Client: The surface this nanobody covers is a patch of helices and loops on the macrolide export ATP-binding/permease protein MacB.

The target sequence is MTSIIKCKNLTKKYGKHIILDQFNLTVEQGEMIAITGKSGCGKSTLLNILGLIEPFDEGTVTILGKENIKPVSHEAILMIRHHINYLFQNFALVDNETVKQNLMYALQYTKMKKADKEKAIETALDKVSLKELMNQKVATLSGGQQQRVAVARIILKPCDIILADEPTGSLDEENSQLIMNLLKSLHTLGKTIVIVTHDMRIASQTERIIEIGKNS

The starting nanobody is QWQLVESGGGLVQAGGSLRLSCTASGFTLSIYPMGWYRQTAGNEREWVAFINTAVDAEYADSVEGRFTISRDNAKNTVYLQMNSLKPEDTAVYYCAAHLLLRGAGLVIDYWGQGTPVTVSS

Predicted starting complex, target first:
């Protein structure tokens, strides 16, 4: 129960181009780590594999004690529903639905009453200063406002593992600090957090830094 | 207005067969994993079958070997062929589309209204 993510000899190729070459990683439950490296070195590909949305070619990947879960399988759906939370730059909000409706999806498999879900949504939106926009459609929001909705969704969704891909990469300083403060608070609550970033100022805020492509 | 409409349910004797259909409107179901679920009164919805976008199928132990999930992308339809039916298969059957928001790590599920199946002994 100490290891929550383990990669053993993980190899990923696109055609003849090797992106990950016998990559090894062990993440302990409750760790906050950063994975760094040059652009194109496989950081986002690694997170997609760990997030069960992209396959790999060789090796083993074990998540929460389950080995080599096939992407886009019923087991992958269950893991994503209950255990894994993502923060990627593209936000992945449903544009033609309201902020409230987007946040309800994070709570859809909880056993909370509807009124309690609505209170939780209001509380999460207060933390990101968007409570007044709860009933607006996402398409009407600025990029910064959409980012804050995605942050509120991270707060709301139950999980054990948070995977963050360049979580501050397109943000001003205030919004970057908001996200890092959120991730640190979730880490304090015992969540396991894996951040990929090229920014060493972000990476230095984690407990352990792993650089892809410089291990020998 | 995304909709899933199930059909093909009804009354059948034990040992018989039924084919359920689930037709999507407002979206293309071929790009989403699809599932069949069933529910009896007072119980939680139980998973029955799953088919991914690459047509790989998975089944609950209680139905494996008797049920077959398939899709016809030209008709925007998913099927559940139910053979060797037992009284225990009596339930309301629901179709679901599992919309995976890759950038958010969320699954949004769209459900049909359900089609009742009764298997008499």

How do they meet?

Consultant: Every structure and outcome here comes from a structural model, so each is plausible but untested. Numbering is sequential along each chain. The binder's CDR2 lies against target Lys70 and Val72 to Ile77, while CDR3 reaches target Ile53, Arg81, Tyr105 and Lys157.

Client: What happens with P33Q in CDR1, N52L in CDR2 and G103L in CDR3?

Consultant: Predicted affinity falls. Binder Pro33 originally rests on target Val72, while the other two positions only graze MacB. The candidate cannot be placed reliably, so its contacts are unknown.

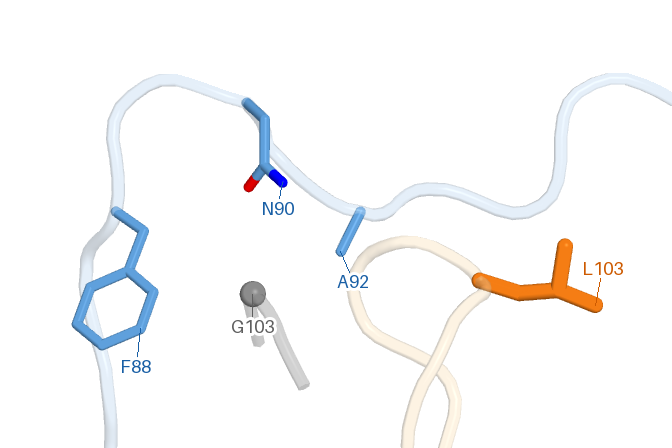
G103L overlaid on the earlier pose, with the old residue gray, the new orange, and target Phe88, Asn90 and Ala92 blue. These views use one predicted model apiece and draw its polar contacts as dashes; the text goes by what most predictions agree on, which may be fewer bonds.

Client: And R102H, L106D and Y110A, all in CDR3?

Consultant: This candidate is predicted to bind more weakly, and its pose is uncertain. Binder Arg102 originally touches target Ile53, and binder Leu106 lies against target Arg153 and Lys157. Despite those positive neighbours, aspartate may be a poor substitute for nonpolar packing.

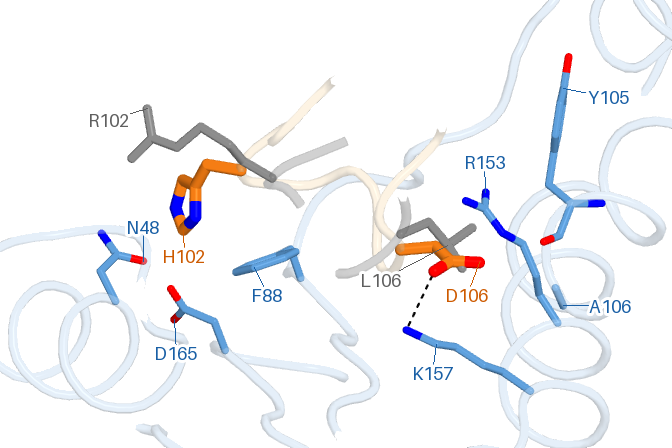
L106D and R102H, with target Phe88, Arg153 and Lys157.

Client: What about L101P, G105Y and D109L?

Consultant: Weaker binding is predicted, with no dependable pose. Leucine cannot keep binder Asp109's salt bridge to target Arg81. Tyrosine might also crowd the spot where binder Gly105's backbone hydrogen-bonds to target Lys157.

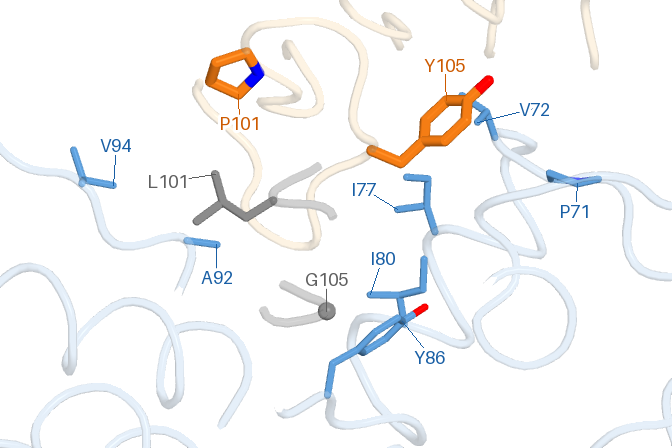
G105Y and L101P overlaid on the earlier pose, with target Ile80, Tyr86 and Val94.

Client: F50S with I108T?

Consultant: Predicted affinity drops. Binder Phe50 originally covers target Val72 to His74 and Ile77, and binder Ile108 meets target Tyr105. Smaller polar groups probably sacrifice packing, though the new arrangement is unresolved.

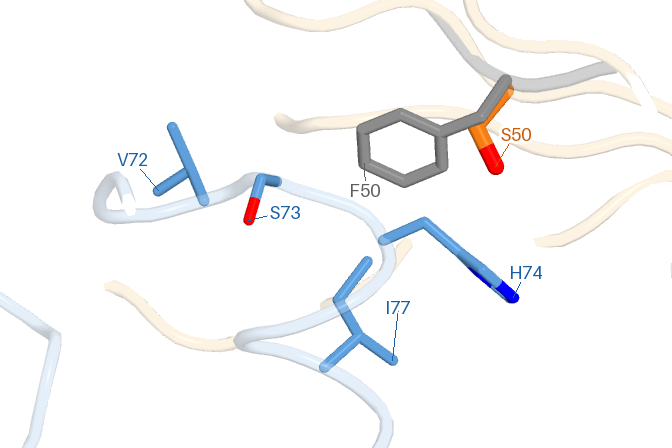
F50S, with target Val72, Ser73, His74 and Ile77.

Client: E58Q with L106Q?

Consultant: The pair is predicted to bind more weakly than the start. It alters binder Glu58, which hydrogen-bonds to target His74's backbone, and makes binder position 106 polar. Without a trustworthy pose, the cause stays open.

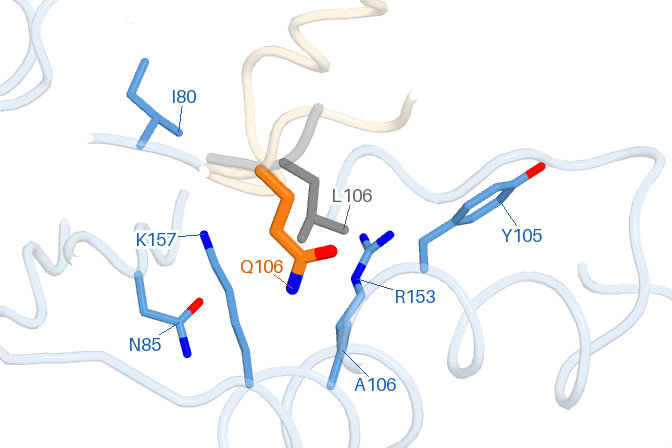
L106Q, with target Tyr105, Arg153 and Lys157.

Client: F50Q with L106I?

Consultant: Predicted affinity rises, making this the current lead. Binder Gln50 stays against target His74 and hydrogen-bonds to target Val72's backbone, which a phenyl ring cannot do. Binder Ile106 keeps leucine's contacts and adds target Ala106. Either mutation could be responsible.

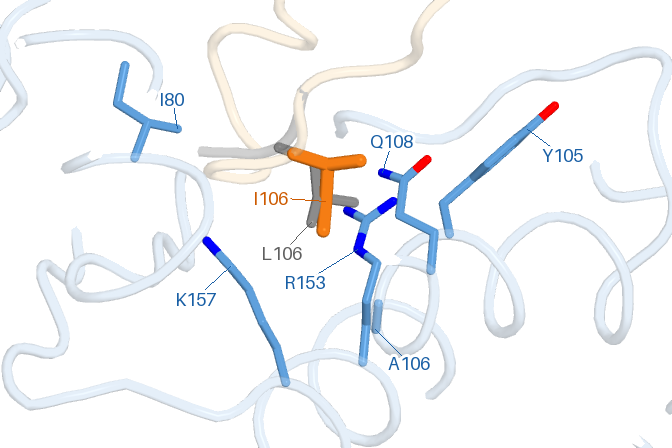
L106I, with target Ala106, Arg153 and Lys157.

Client: How do H98E and G103I fare in CDR3?

Consultant: Predicted affinity falls sharply, and no reliable pose emerges. In the current lead, binder His98 touches target Ile77, and binder Gly103 shares a backbone hydrogen bond with target Phe88. A charge beside isoleucine, or branching beside that bond, could be costly.

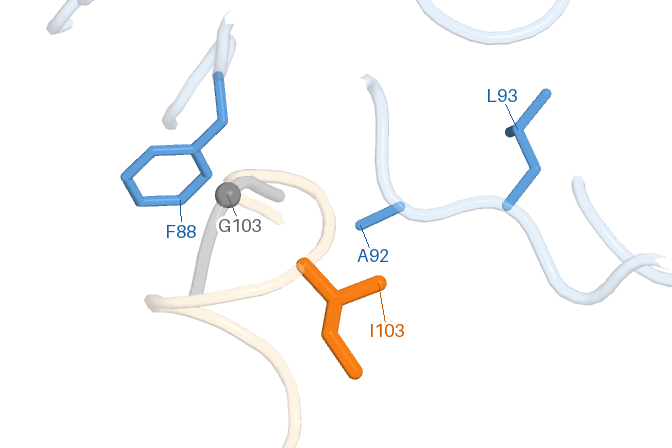
G103I, with target Phe88, Ala92 and Leu93.

Client: E58T, R102Q and A104M?

Consultant: Much weaker binding is predicted, with the placement unclear. The mutations put at risk binder Glu58's bond to target His74 and binder Arg102's contact with target Ile53. Methionine may also need more room than binder Ala104 has.

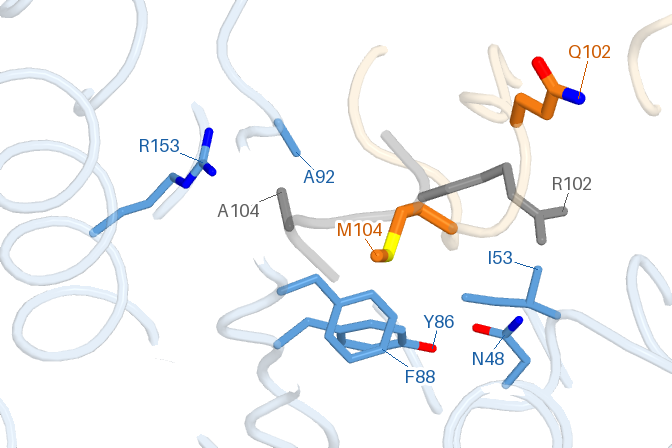
A104M and R102Q overlaid on the earlier pose, with target Ile53, Ala92 and Arg153.

Client: G103R alone?

Consultant: Predicted affinity is essentially unchanged, so the current lead stays. Binder Arg103 trades the backbone bond with target Phe88 for packing against it, while binder Leu100 loses target Ile80. The changes may cancel.

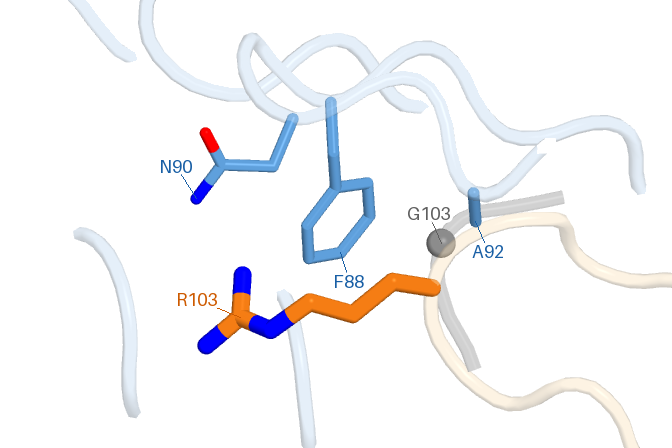
G103R, with target Phe88, Asn90 and Ala92.

Client: And G103R together with N52D and A54D in CDR2?

Consultant: This candidate is predicted to bind more tightly, and all three carry forward. Binder positions 52 and 54, previously making little contact, both form salt bridges with target Lys70. Binder Arg103 lies against target Phe88, and binder Arg102 gains hydrogen bonds to the backbones of target Leu52 and Pro71. Since G103R alone is neutral, the aspartates probably supply the gain, perhaps with its help.

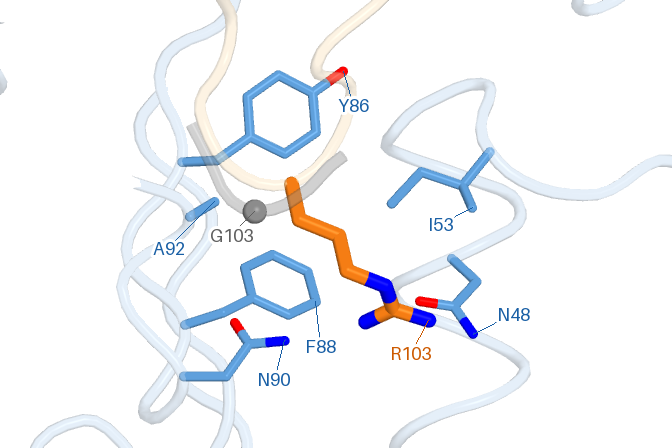
G103R, with target Ile53, Tyr86 and Phe88.

Client: What of E58Q, R102I and R103S?

Consultant: Predicted affinity falls steeply, leaving no credible pose. Isoleucine cannot reproduce binder Arg102's side-chain hydrogen bonds, and serine offers target Phe88 little surface. The mutation at binder Glu58 may contribute too.

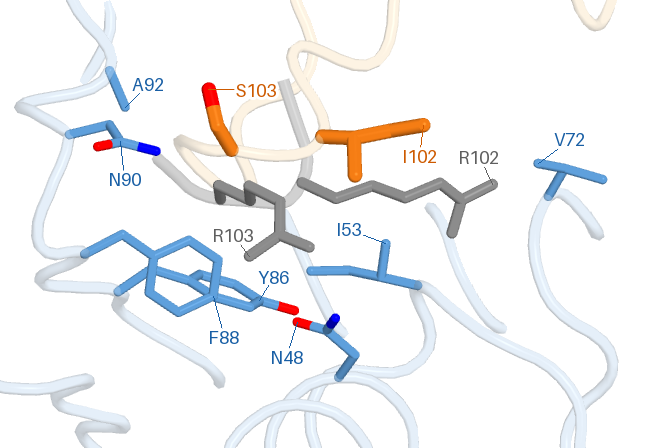
R102I and R103S, with target Ile53 and Phe88.

Client: Q50F, R103G and V107I?

Consultant: The candidate is predicted to bind more weakly. The two reversions give up the bond to target Val72 and the packing against target Phe88. Binder Ile107 retains target Ile77 and Ile80 but loses target Arg81 and the backbone bond to target Gln108, perhaps through its extra bulk.

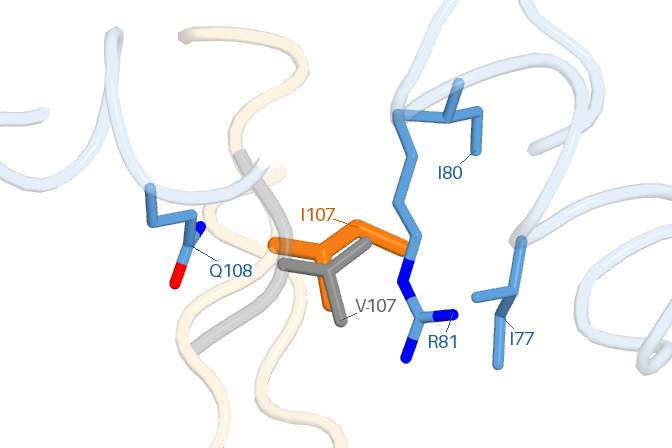
V107I, with target Ile77, Ile80, Arg81 and Gln108.

Client: D52N with I106T?

Consultant: Predicted affinity falls. The pose shifts, and binder positions 52 and 54 both lose their salt bridges to target Lys70. Binder Thr106 hydrogen-bonds to target Lys157 in place of packing against target Tyr105 and Arg153, which apparently does not compensate.

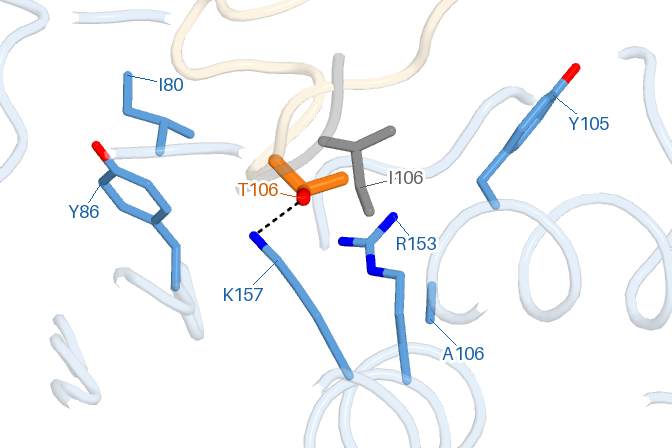
I106T, with target Tyr105, Arg153 and Lys157.

Client: I31K, in CDR1?

Consultant: Tighter binding is predicted, and the mutation is kept. Neither side chain touches MacB consistently. Binder Asp54 gains packing against target Lys70, but the contacts do not really explain the result.

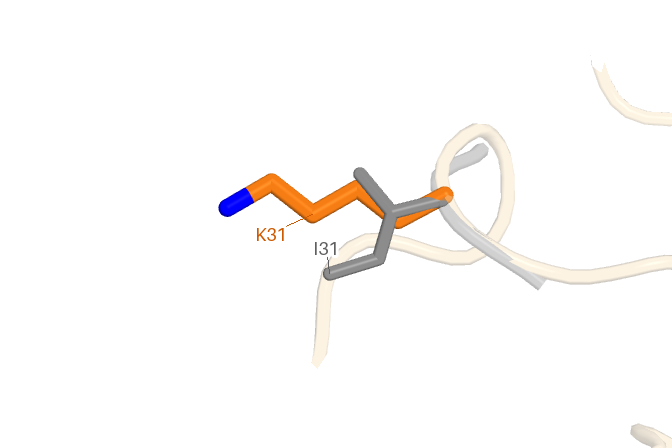
I31K, with no target residue near enough to draw.

Client: D54G with A104P?

Consultant: This candidate is predicted to bind far more weakly. Glycine removes a salt bridge to target Lys70. Proline moves binder position 104 from target Ala92 to target Ile53 and Phe88, while binder Arg102 loses target Ile53 and binder Val107 loses its bond to target Gln108. The rigid ring may distort CDR3.

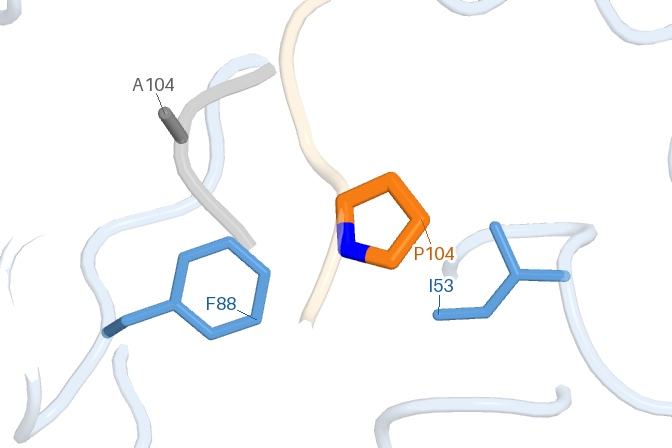
A104P, with the old binder overlaid on the new pose beside target Ile53 and Phe88.

Client: L99D with L101H?

Consultant: Predicted affinity rises, and both join the current lead. Binder His101 settles against target Val94, which leucine only brushes, and binder Ala104's backbone gains a hydrogen bond to target Arg153. Binder position 99 has no lasting contact either way, so any effect there is presumably indirect.

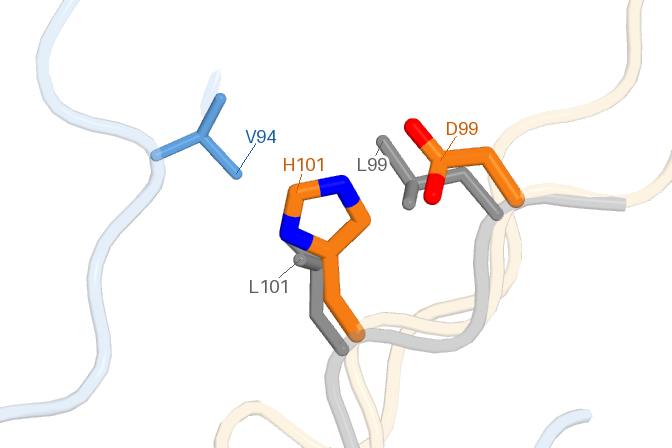
L101H and L99D, with target Val94.

Client: Which design comes out best overall?

Consultant: That one, which is predicted to bind far more tightly than the start and has a confidently modelled interface. It carries I31K, F50Q, N52D, A54D, L99D, L101H, G103R and L106I.

Its sequence is QWQLVESGGGLVQAGGSLRLSCTASGFTLSKYPMGWYRQTAGNEREWVAQIDTDVDAEYADSVEGRFTISRDNAKNTVYLQMNSLKPEDTAVYYCAAHDLHRRAGIVIDYWGQGTPVTVSS

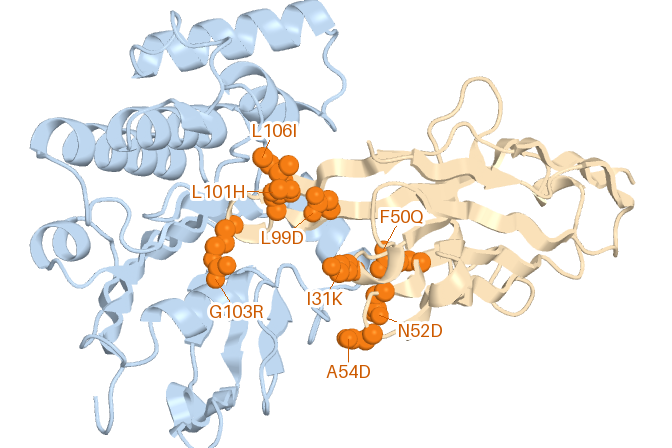
The final complex, with the target pale blue, the binder pale orange and changed side chains as orange spheres.

Client: So what does MacB want from a binder?

Consultant: In CDR2, the predictions favor acidic side chains at binder positions 52, 54 and 56 around target Lys70, with binder Gln50 and Glu58 hydrogen-bonding to the target's backbone. They also favor binder Lys31, for unclear reasons.

In CDR3, they favor binder Arg102 reaching target Leu52 and Pro71, binder His101 against target Val94, and binder His98 and Asp109 holding target Arg81. Small residues suit binder positions 104 and 105, whose backbones make hydrogen bonds. Aliphatic ones suit 106 to 108, against target Ile77, Ile80 and Tyr105.

The predictions argue against removing those acids, replacing binder Arg102, making binder position 106 polar, or enlarging binder positions 104 and 105. These warnings come from combined mutations, so individual blame remains uncertain.